A Nanobody on the Acidic Edge of an XRE Family Regulator

The target is an XRE family transcriptional regulator from Alphaproteobacteria, or possibly one domain of it. XRE family proteins typically bind DNA through a helix-turn-helix fold. The binder is a nanobody of 114 residues, and both chains are numbered sequentially from their first residue.

Target sequence: MKLREQVGLNIRNLRNSRGLSQEQLALAADLDRSYISEIELAKNSASIDVLERIADALEVDPKELFNERG
Starting nanobody sequence: QVQLVESGGGLVQAEGSLRLSCLVSGDLFSTARVGWYRQAPGKQREFVARIDSKDLIIYADSVRGRFTISKDNSKKTLYLQMGSLQPEDTAVYYCRLKSSETYWGQGTQVTVSS

Here is the predicted structure of the unmutated complex.
Amino acid sequence: MKLREQVGLNIRNLRNSRGLSQEQLALAADLDRSYISEIELAKNSASIDVLERIADALEVDPKELFNERG
Amino acid sequence: QVQLVESGGGLVQAEGSLRLSCLVSGDLFSTARVGWYRQAPGKQREFVARIDSKDLIIYADSVRGRFTISKDNSKKTLYLQMGSLQPEDTAVYYCRLKSSETYWGQGTQVTVSS
């Protein structure tokens, strides 16, 4: 699995565990909902700063965005 | 110059309830992300509950359904109503305010006895 795909999957799984819609995560991270969708589907590559905002919004350590699928 | 002061901790029997308060000084309260975190002895500090500046609320899985976070902007106070408490909830509970910077309170001890 490519890193972009792994990060997208981790974001989706963490978002679902927090009970958030894509729109709610985007609002919490100050991003567009479509951009969250593209990141989760690995259609776009997020910058380190964007990933930090997403991790903050999800209340996780940024390293969890890179965890291997277990 | 933001200061956060937690209160309401104490000793409670399992299945009991407590309400924590966090009084916040300064002007950031209503526009900041505010939340509760906890740290048990020998463990890392973990997330409990949060309200962001647009009133979106999230909970850690372990407390969802048992704890309720709320705030009162006029009193600059954040609350955590804790119900169905278990010994595993024993920890020091910290209030956090996040804006451009992150501010922590001193913590209040919650001890749940069986």

The site on the target combined a greasy patch with an acidic edge. Target residues S17, R18, Q24, L27, A28, D56, A57 and L58 lay in helices, while L20 and E59 lay in loops. Nanobody residues K54, L56 and I58, all in CDR2, covered the patch: K54 packed against L27, L56 against L20 and Q24, and I58 against L20 and E59. Basic residues met the acids. R50 in CDR2 and R96 in CDR3 formed salt bridges with E59, and K98 in CDR3 formed one with D56. R33 in CDR1 hydrogen-bonded to the backbone of A28 and D56. From the framework, Y37 hydrogen-bonded to E59, F47 packed on R18 and E59, and R64 hydrogen-bonded to the backbone of S17.

The structures and the effects described here were all computed by a structure prediction model, and no experiment has confirmed them. Each candidate was compared with the parent sequence, meaning the best design up to that point.

The first candidate carried R33K + D52N. It was expected to reduce affinity strongly, so the parent sequence stayed as it was. R33 had hydrogen-bonded to the backbone of A28 and D56, while D52, in CDR2, only came near A28. With both changes the model no longer placed the nanobody reliably, so no new contacts could be read. Lysine keeps the positive charge of arginine but has fewer groups for hydrogen bonding, which may have mattered; the pair does not show which change was responsible.

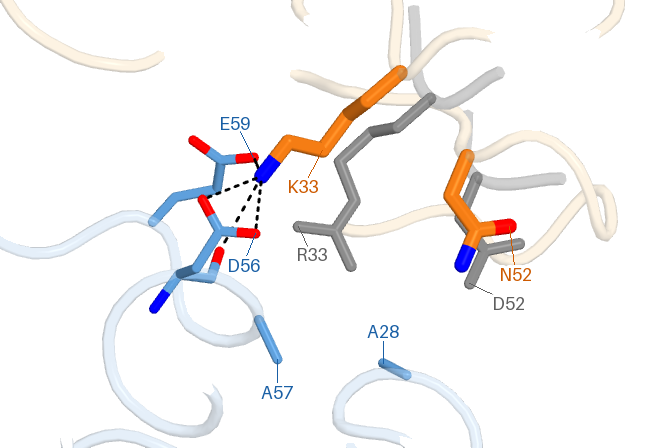
R33K and D52N with target residues A28, D56, A57 and E59; the old side chains are gray, the new ones orange and the target's residues blue. Here and below, any dashes link polar atoms that lie close in one sampled model; the discussion ignores those that don't recur across predictions.

The next candidate joined R33K + K54A. A large reduction in affinity was predicted, and the parent sequence was kept. K54 had packed along target residue L27, and alanine is too short to offer the same cover. Again no dependable placement emerged. R33K was common to both candidates so far, which casts suspicion on it without isolating it.

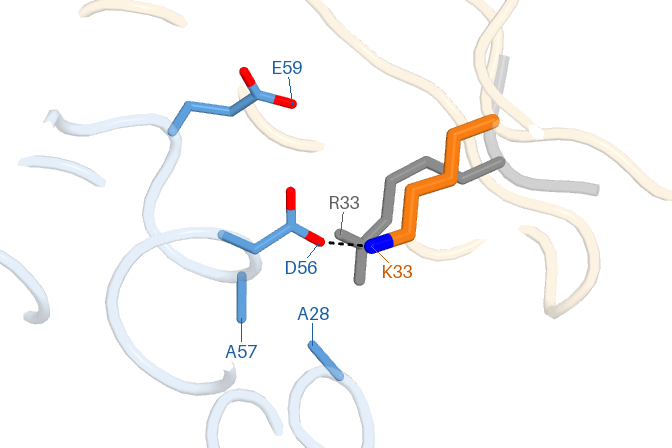
R33K, with target residues A28, D56, A57 and E59.

Y59F + T102K followed, one change in CDR2 and one in CDR3. Together they were expected to enhance affinity, and both were carried into the parent sequence. Residue 59 stayed at the margin of target residue R18 with or without its hydroxyl, and residue 102 held no lasting contact before or after. The contacts therefore do not explain the gain, nor do they divide it between the two.

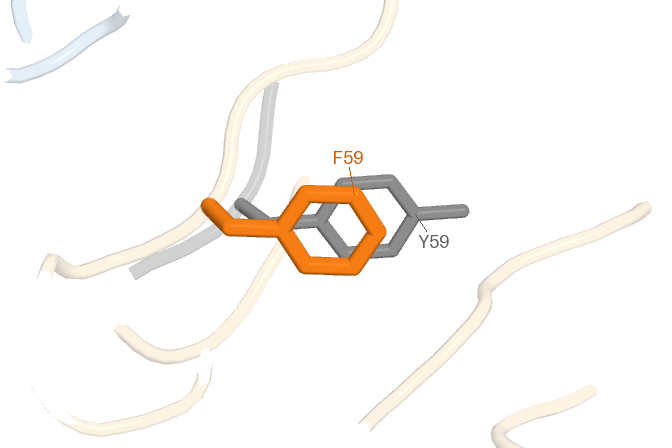
Y59F, with no target residue close enough to be drawn.

K54H was then tried alone. The model expected it to enhance affinity, and H54 joined the parent sequence. Both side chains packed on target residue L27, although L56 lost its contact with L20. A plausible reason is that histidine's aromatic ring, usually carrying less charge than lysine, suits a leucine better.

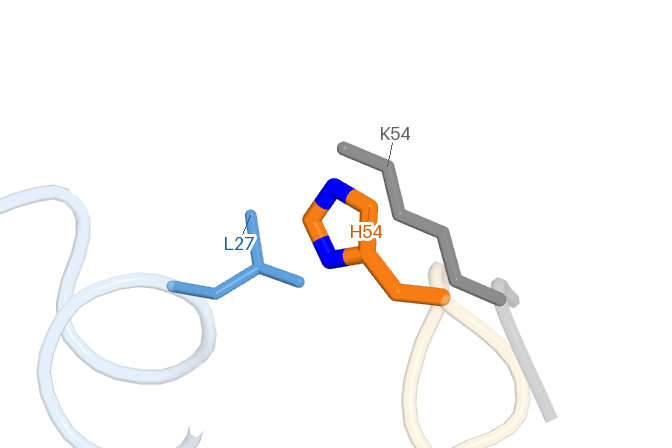
K54H, beside target residue L27.

D52N + H54K came next. This pair was predicted to reduce affinity greatly, and the parent sequence was unchanged. The model lost its confident placement of the complex. K54 had been present in an earlier parent that was placed well, so suspicion falls mainly on D52N. D52 itself only came near target residue A28, and that slight contact does not account for so large an effect.

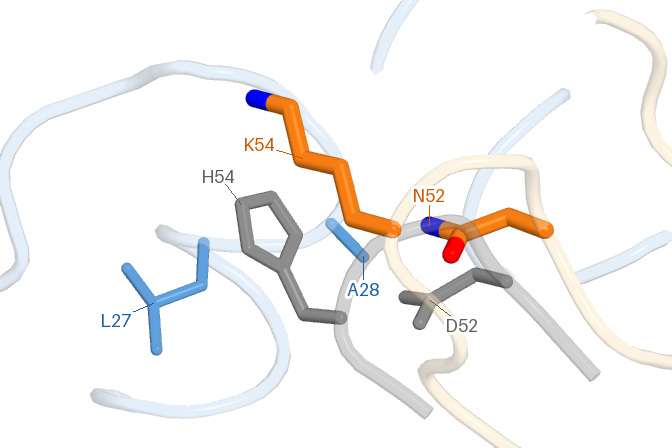
D52N and H54K, with target residues L27 and A28.

The following candidate carried R50S + K98N. It was expected to reduce affinity, and neither change was kept. R50 had formed a salt bridge with E59 and a hydrogen bond to the backbone of A57; S50 kept only a hydrogen bond to E59. At position 98, a salt bridge with D56 became a hydrogen bond. New salt bridges from R33 to E59 and from K102 to D56 did not make up the difference. Losing two positive charges opposite two acids probably contributed.

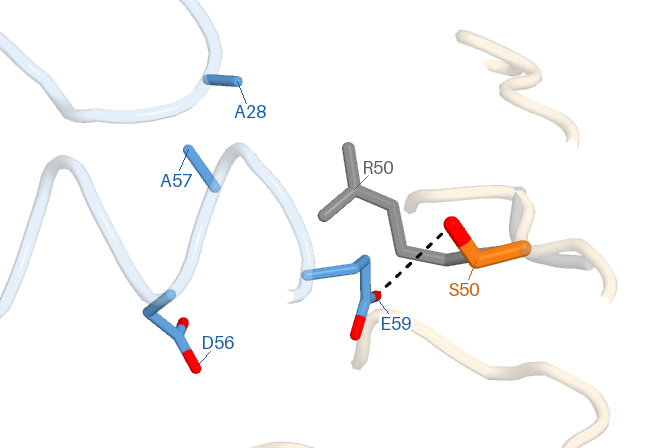
R50S, with target residues A28, D56, A57 and E59.

H54K + F59Y + S100G was a triple change. Affinity was expected to fall, and the parent sequence stood. K54 still packed on target residue L27, Y59 remained at the edge of R18, and G100, like S100, touched nothing steadily. L56 even regained L20. The contacts offer no clear reason, though the result agrees with the earlier preference for histidine over lysine at position 54.

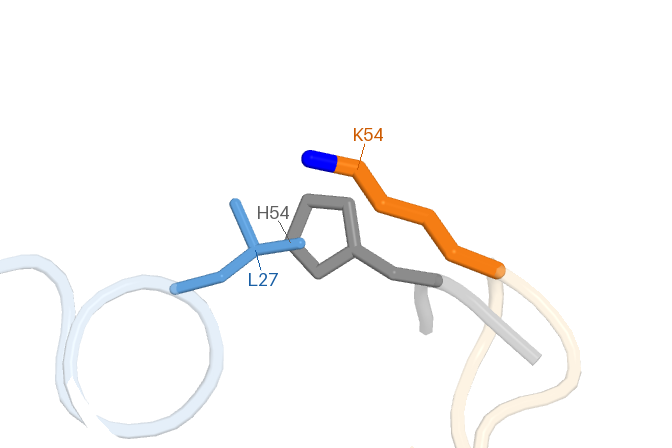
H54K, beside target residue L27.

K98N was next tested by itself. It was predicted to reduce affinity, and K98 was retained. The lysine had packed on target residue D56 and formed a salt bridge with it; the asparagine merely came close. R33 also lost a salt bridge with D56, while K102 gained one. The likeliest reason is the loss of a positive charge facing an acid.

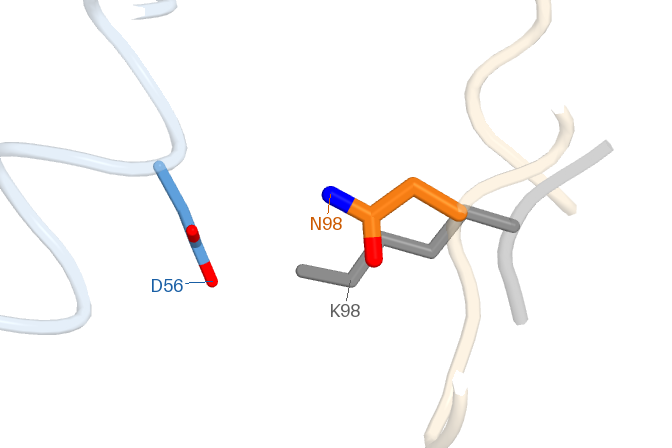
K98N, beside target residue D56.

R50H + D52V + K98N changed three positions together. A severe loss of affinity was expected, and nothing was carried forward. The parent's R50 had paired with target residue E59 and K98 with D56, while D52 sat near A28. No trustworthy placement remained. Weaker positive charge against the acidic edge may be part of the cause, but the three effects cannot be separated.

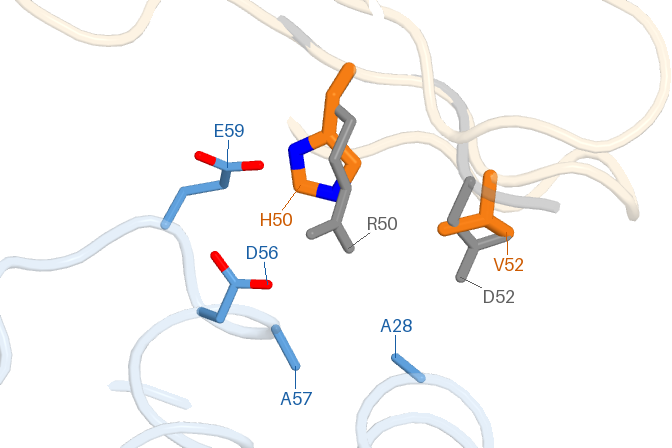
R50H and D52V, laid onto the earlier design's pose, with target residues A28, D56, A57 and E59.

R50F + L56I also paired two CDR2 positions. It was predicted to reduce affinity strongly, leaving the parent sequence in place. R50 had met target residue E59 through its charge, and L56 had packed on Q24. The model gave no reliable placement for the variant. Phenylalanine's side chain can neither pair with an acid nor hydrogen-bond to it, which makes R50F a reasonable suspect, though not a proven one.

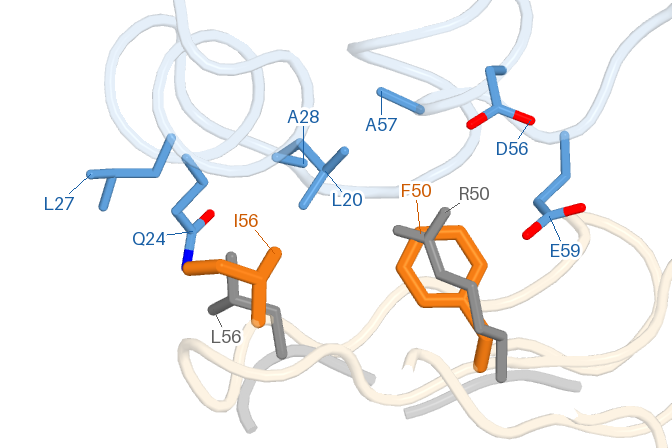
R50F and L56I, with target residues L20, Q24, L27, A28, D56, A57 and E59.

I58V + F59W altered neighbouring residues. The expected effect was a large reduction in affinity, and both changes were dropped. Here the complex was still placed. V58 kept its packing on R18 and L20 but lost E59, W59 approached S17 as well as R18, and H54 came away from L27. Valine is smaller than isoleucine and may have filled the patch less well, but the bulky tryptophan could equally have disturbed the fit.

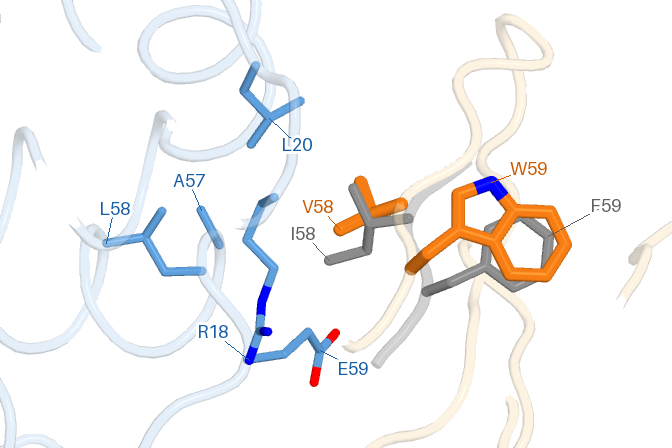
I58V and F59W, with target residues R18, L20, A57, L58 and E59.

H54Y + R96Q was the next pair. It was expected to reduce affinity, so the parent sequence did not change. Y54 held on to target residue L27 and added a hydrogen bond to the backbone of A28. Q96, by contrast, lost the salt bridge R96 had made with E59, and I58 lost its packing on R18 and E59. Glutamine has no charge to offer E59, which may explain the result.

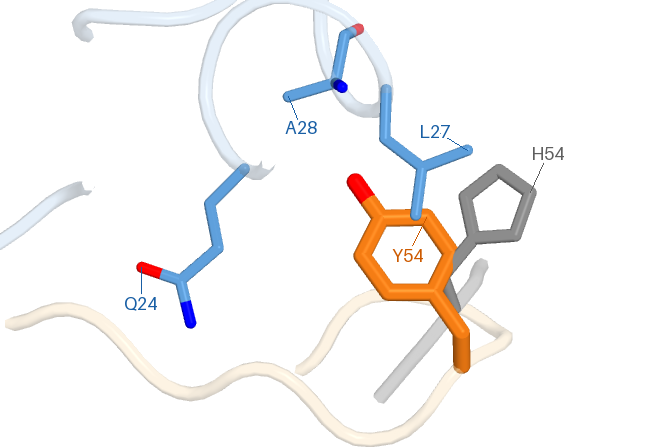
H54Y, with target residues Q24, L27 and A28.

R50S + L56I + K98N came next. This combination was predicted to enhance affinity, and all three changes entered the parent sequence. S50 hydrogen-bonded to and packed on E59, N98 only came near D56, and I56 packed on Q24, L27 and A28, where L56 had reached Q24 alone. R50S + K98N had been tried on this same parent with a poorer result, so the difference can be traced to L56I. Wider nonpolar contact is the probable reason.

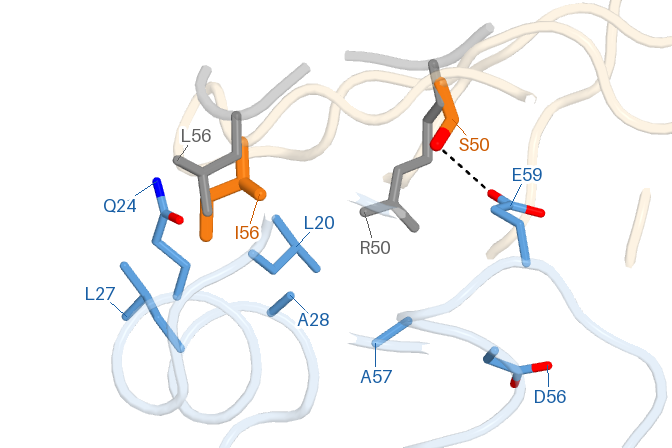
R50S and L56I, with target residues L20, Q24, L27, A28, D56, A57 and E59.

N98D was a single change in CDR3. It was expected to reduce affinity drastically, and N98 stayed. The asparagine had lain close to target residue D56; with aspartate there, the model could not settle the complex. Two negative charges near each other would be expected to repel.

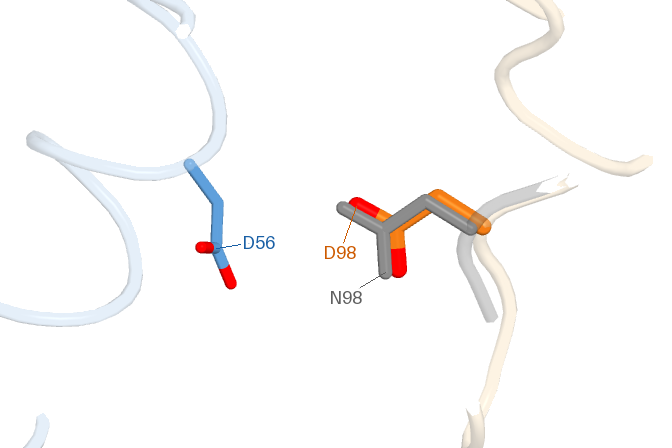
N98D, beside target residue D56.

R96K was also tested singly. Affinity was expected to stay about the same, and the parent sequence kept R96. Either residue formed a salt bridge with target residue E59, and K102 gained one with D56. Retaining the positive charge probably explains the neutral result.

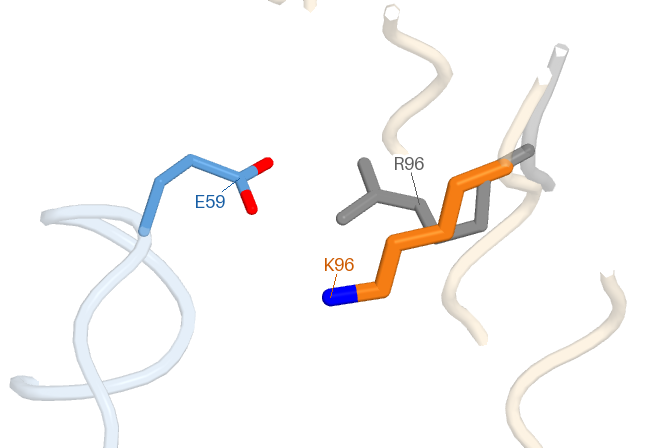
R96K, beside target residue E59.

D55G + S100G placed a glycine in CDR2 and another in CDR3. The pair was predicted to enhance affinity, and both glycines were carried forward. None of the four side chains involved, old or new, held a steady contact with the target, so the contacts do not explain the gain or show which glycine mattered.

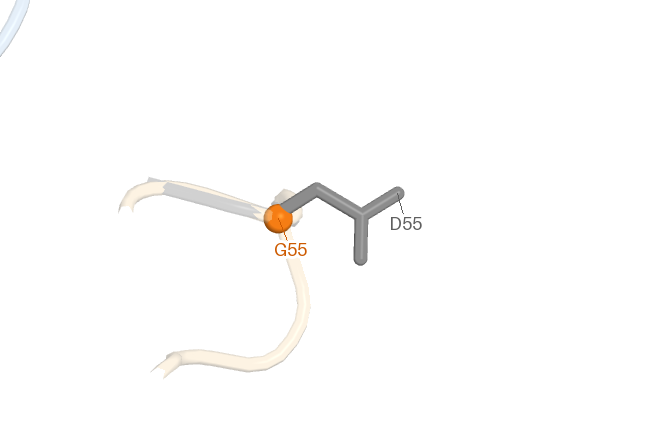
D55G, with no target residue close enough to be drawn.

I58N + N98H was tried on that parent. A large reduction in affinity was predicted, and neither change was kept. I58 had packed on R18, L20, L58 and E59, while N98 had been near D56. The reliable placement disappeared. Putting a polar side chain into a greasy contact is a likely cause, though N98H may have played a part.

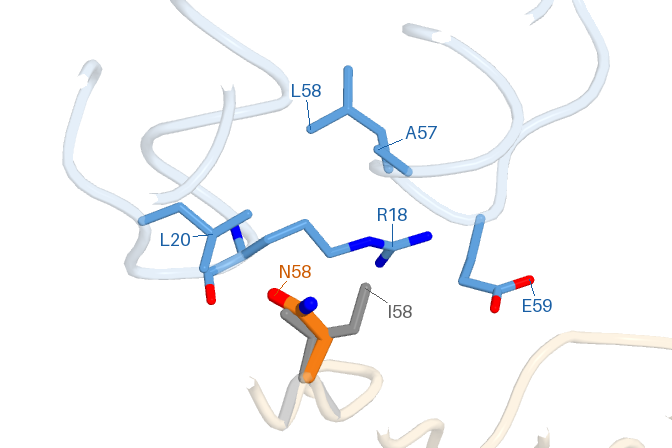
I58N, laid onto the earlier design's pose, with target residues R18, L20, A57, L58 and E59.

The best design was therefore the parent that had gained D55G + S100G. It differed from the starting sequence by Y59F, T102K, K54H, R50S, L56I, K98N, D55G and S100G, and was expected to bind with far greater affinity than the start.

Final nanobody sequence: QVQLVESGGGLVQAEGSLRLSCLVSGDLFSTARVGWYRQAPGKQREFVASIDSHGIIIFADSVRGRFTISKDNSKKTLYLQMGSLQPEDTAVYYCRLNSGEKYWGQGTQVTVSS

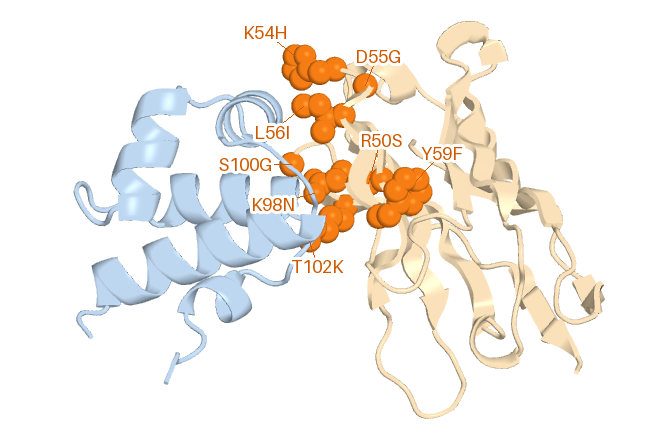
The whole final complex, with the target in pale blue, the nanobody in pale orange and the side chains that differ from the start as orange spheres.

For this target, the predictions favor a binder that covers the patch around L20, L27 and A28 with nonpolar or aromatic side chains and answers the acids D56 and E59 without adding negative charge. Isoleucine served best at position 56, and histidine was preferred to lysine at 54. Isoleucine at 58 is worth keeping, since both candidates that replaced it fell sharply, though each carried a second change. At 96 a positive charge appears to be what counts: lysine matched arginine, while glutamine appeared only in a weaker pair. Position 50 tolerated serine, which can still hydrogen-bond to E59, once isoleucine was at 56; phenylalanine and histidine appeared there only in candidates that fared badly. At 98, lysine beat asparagine when that change was made alone, asparagine was acceptable within a better combination, and aspartate should be avoided. R33 and D52 are best left alone, because every candidate that altered either was predicted to do much worse, although none tested them singly against its parent. The gains that came with F59, K102 and the two glycines remain unexplained by contacts, and are better treated as leads than as rules.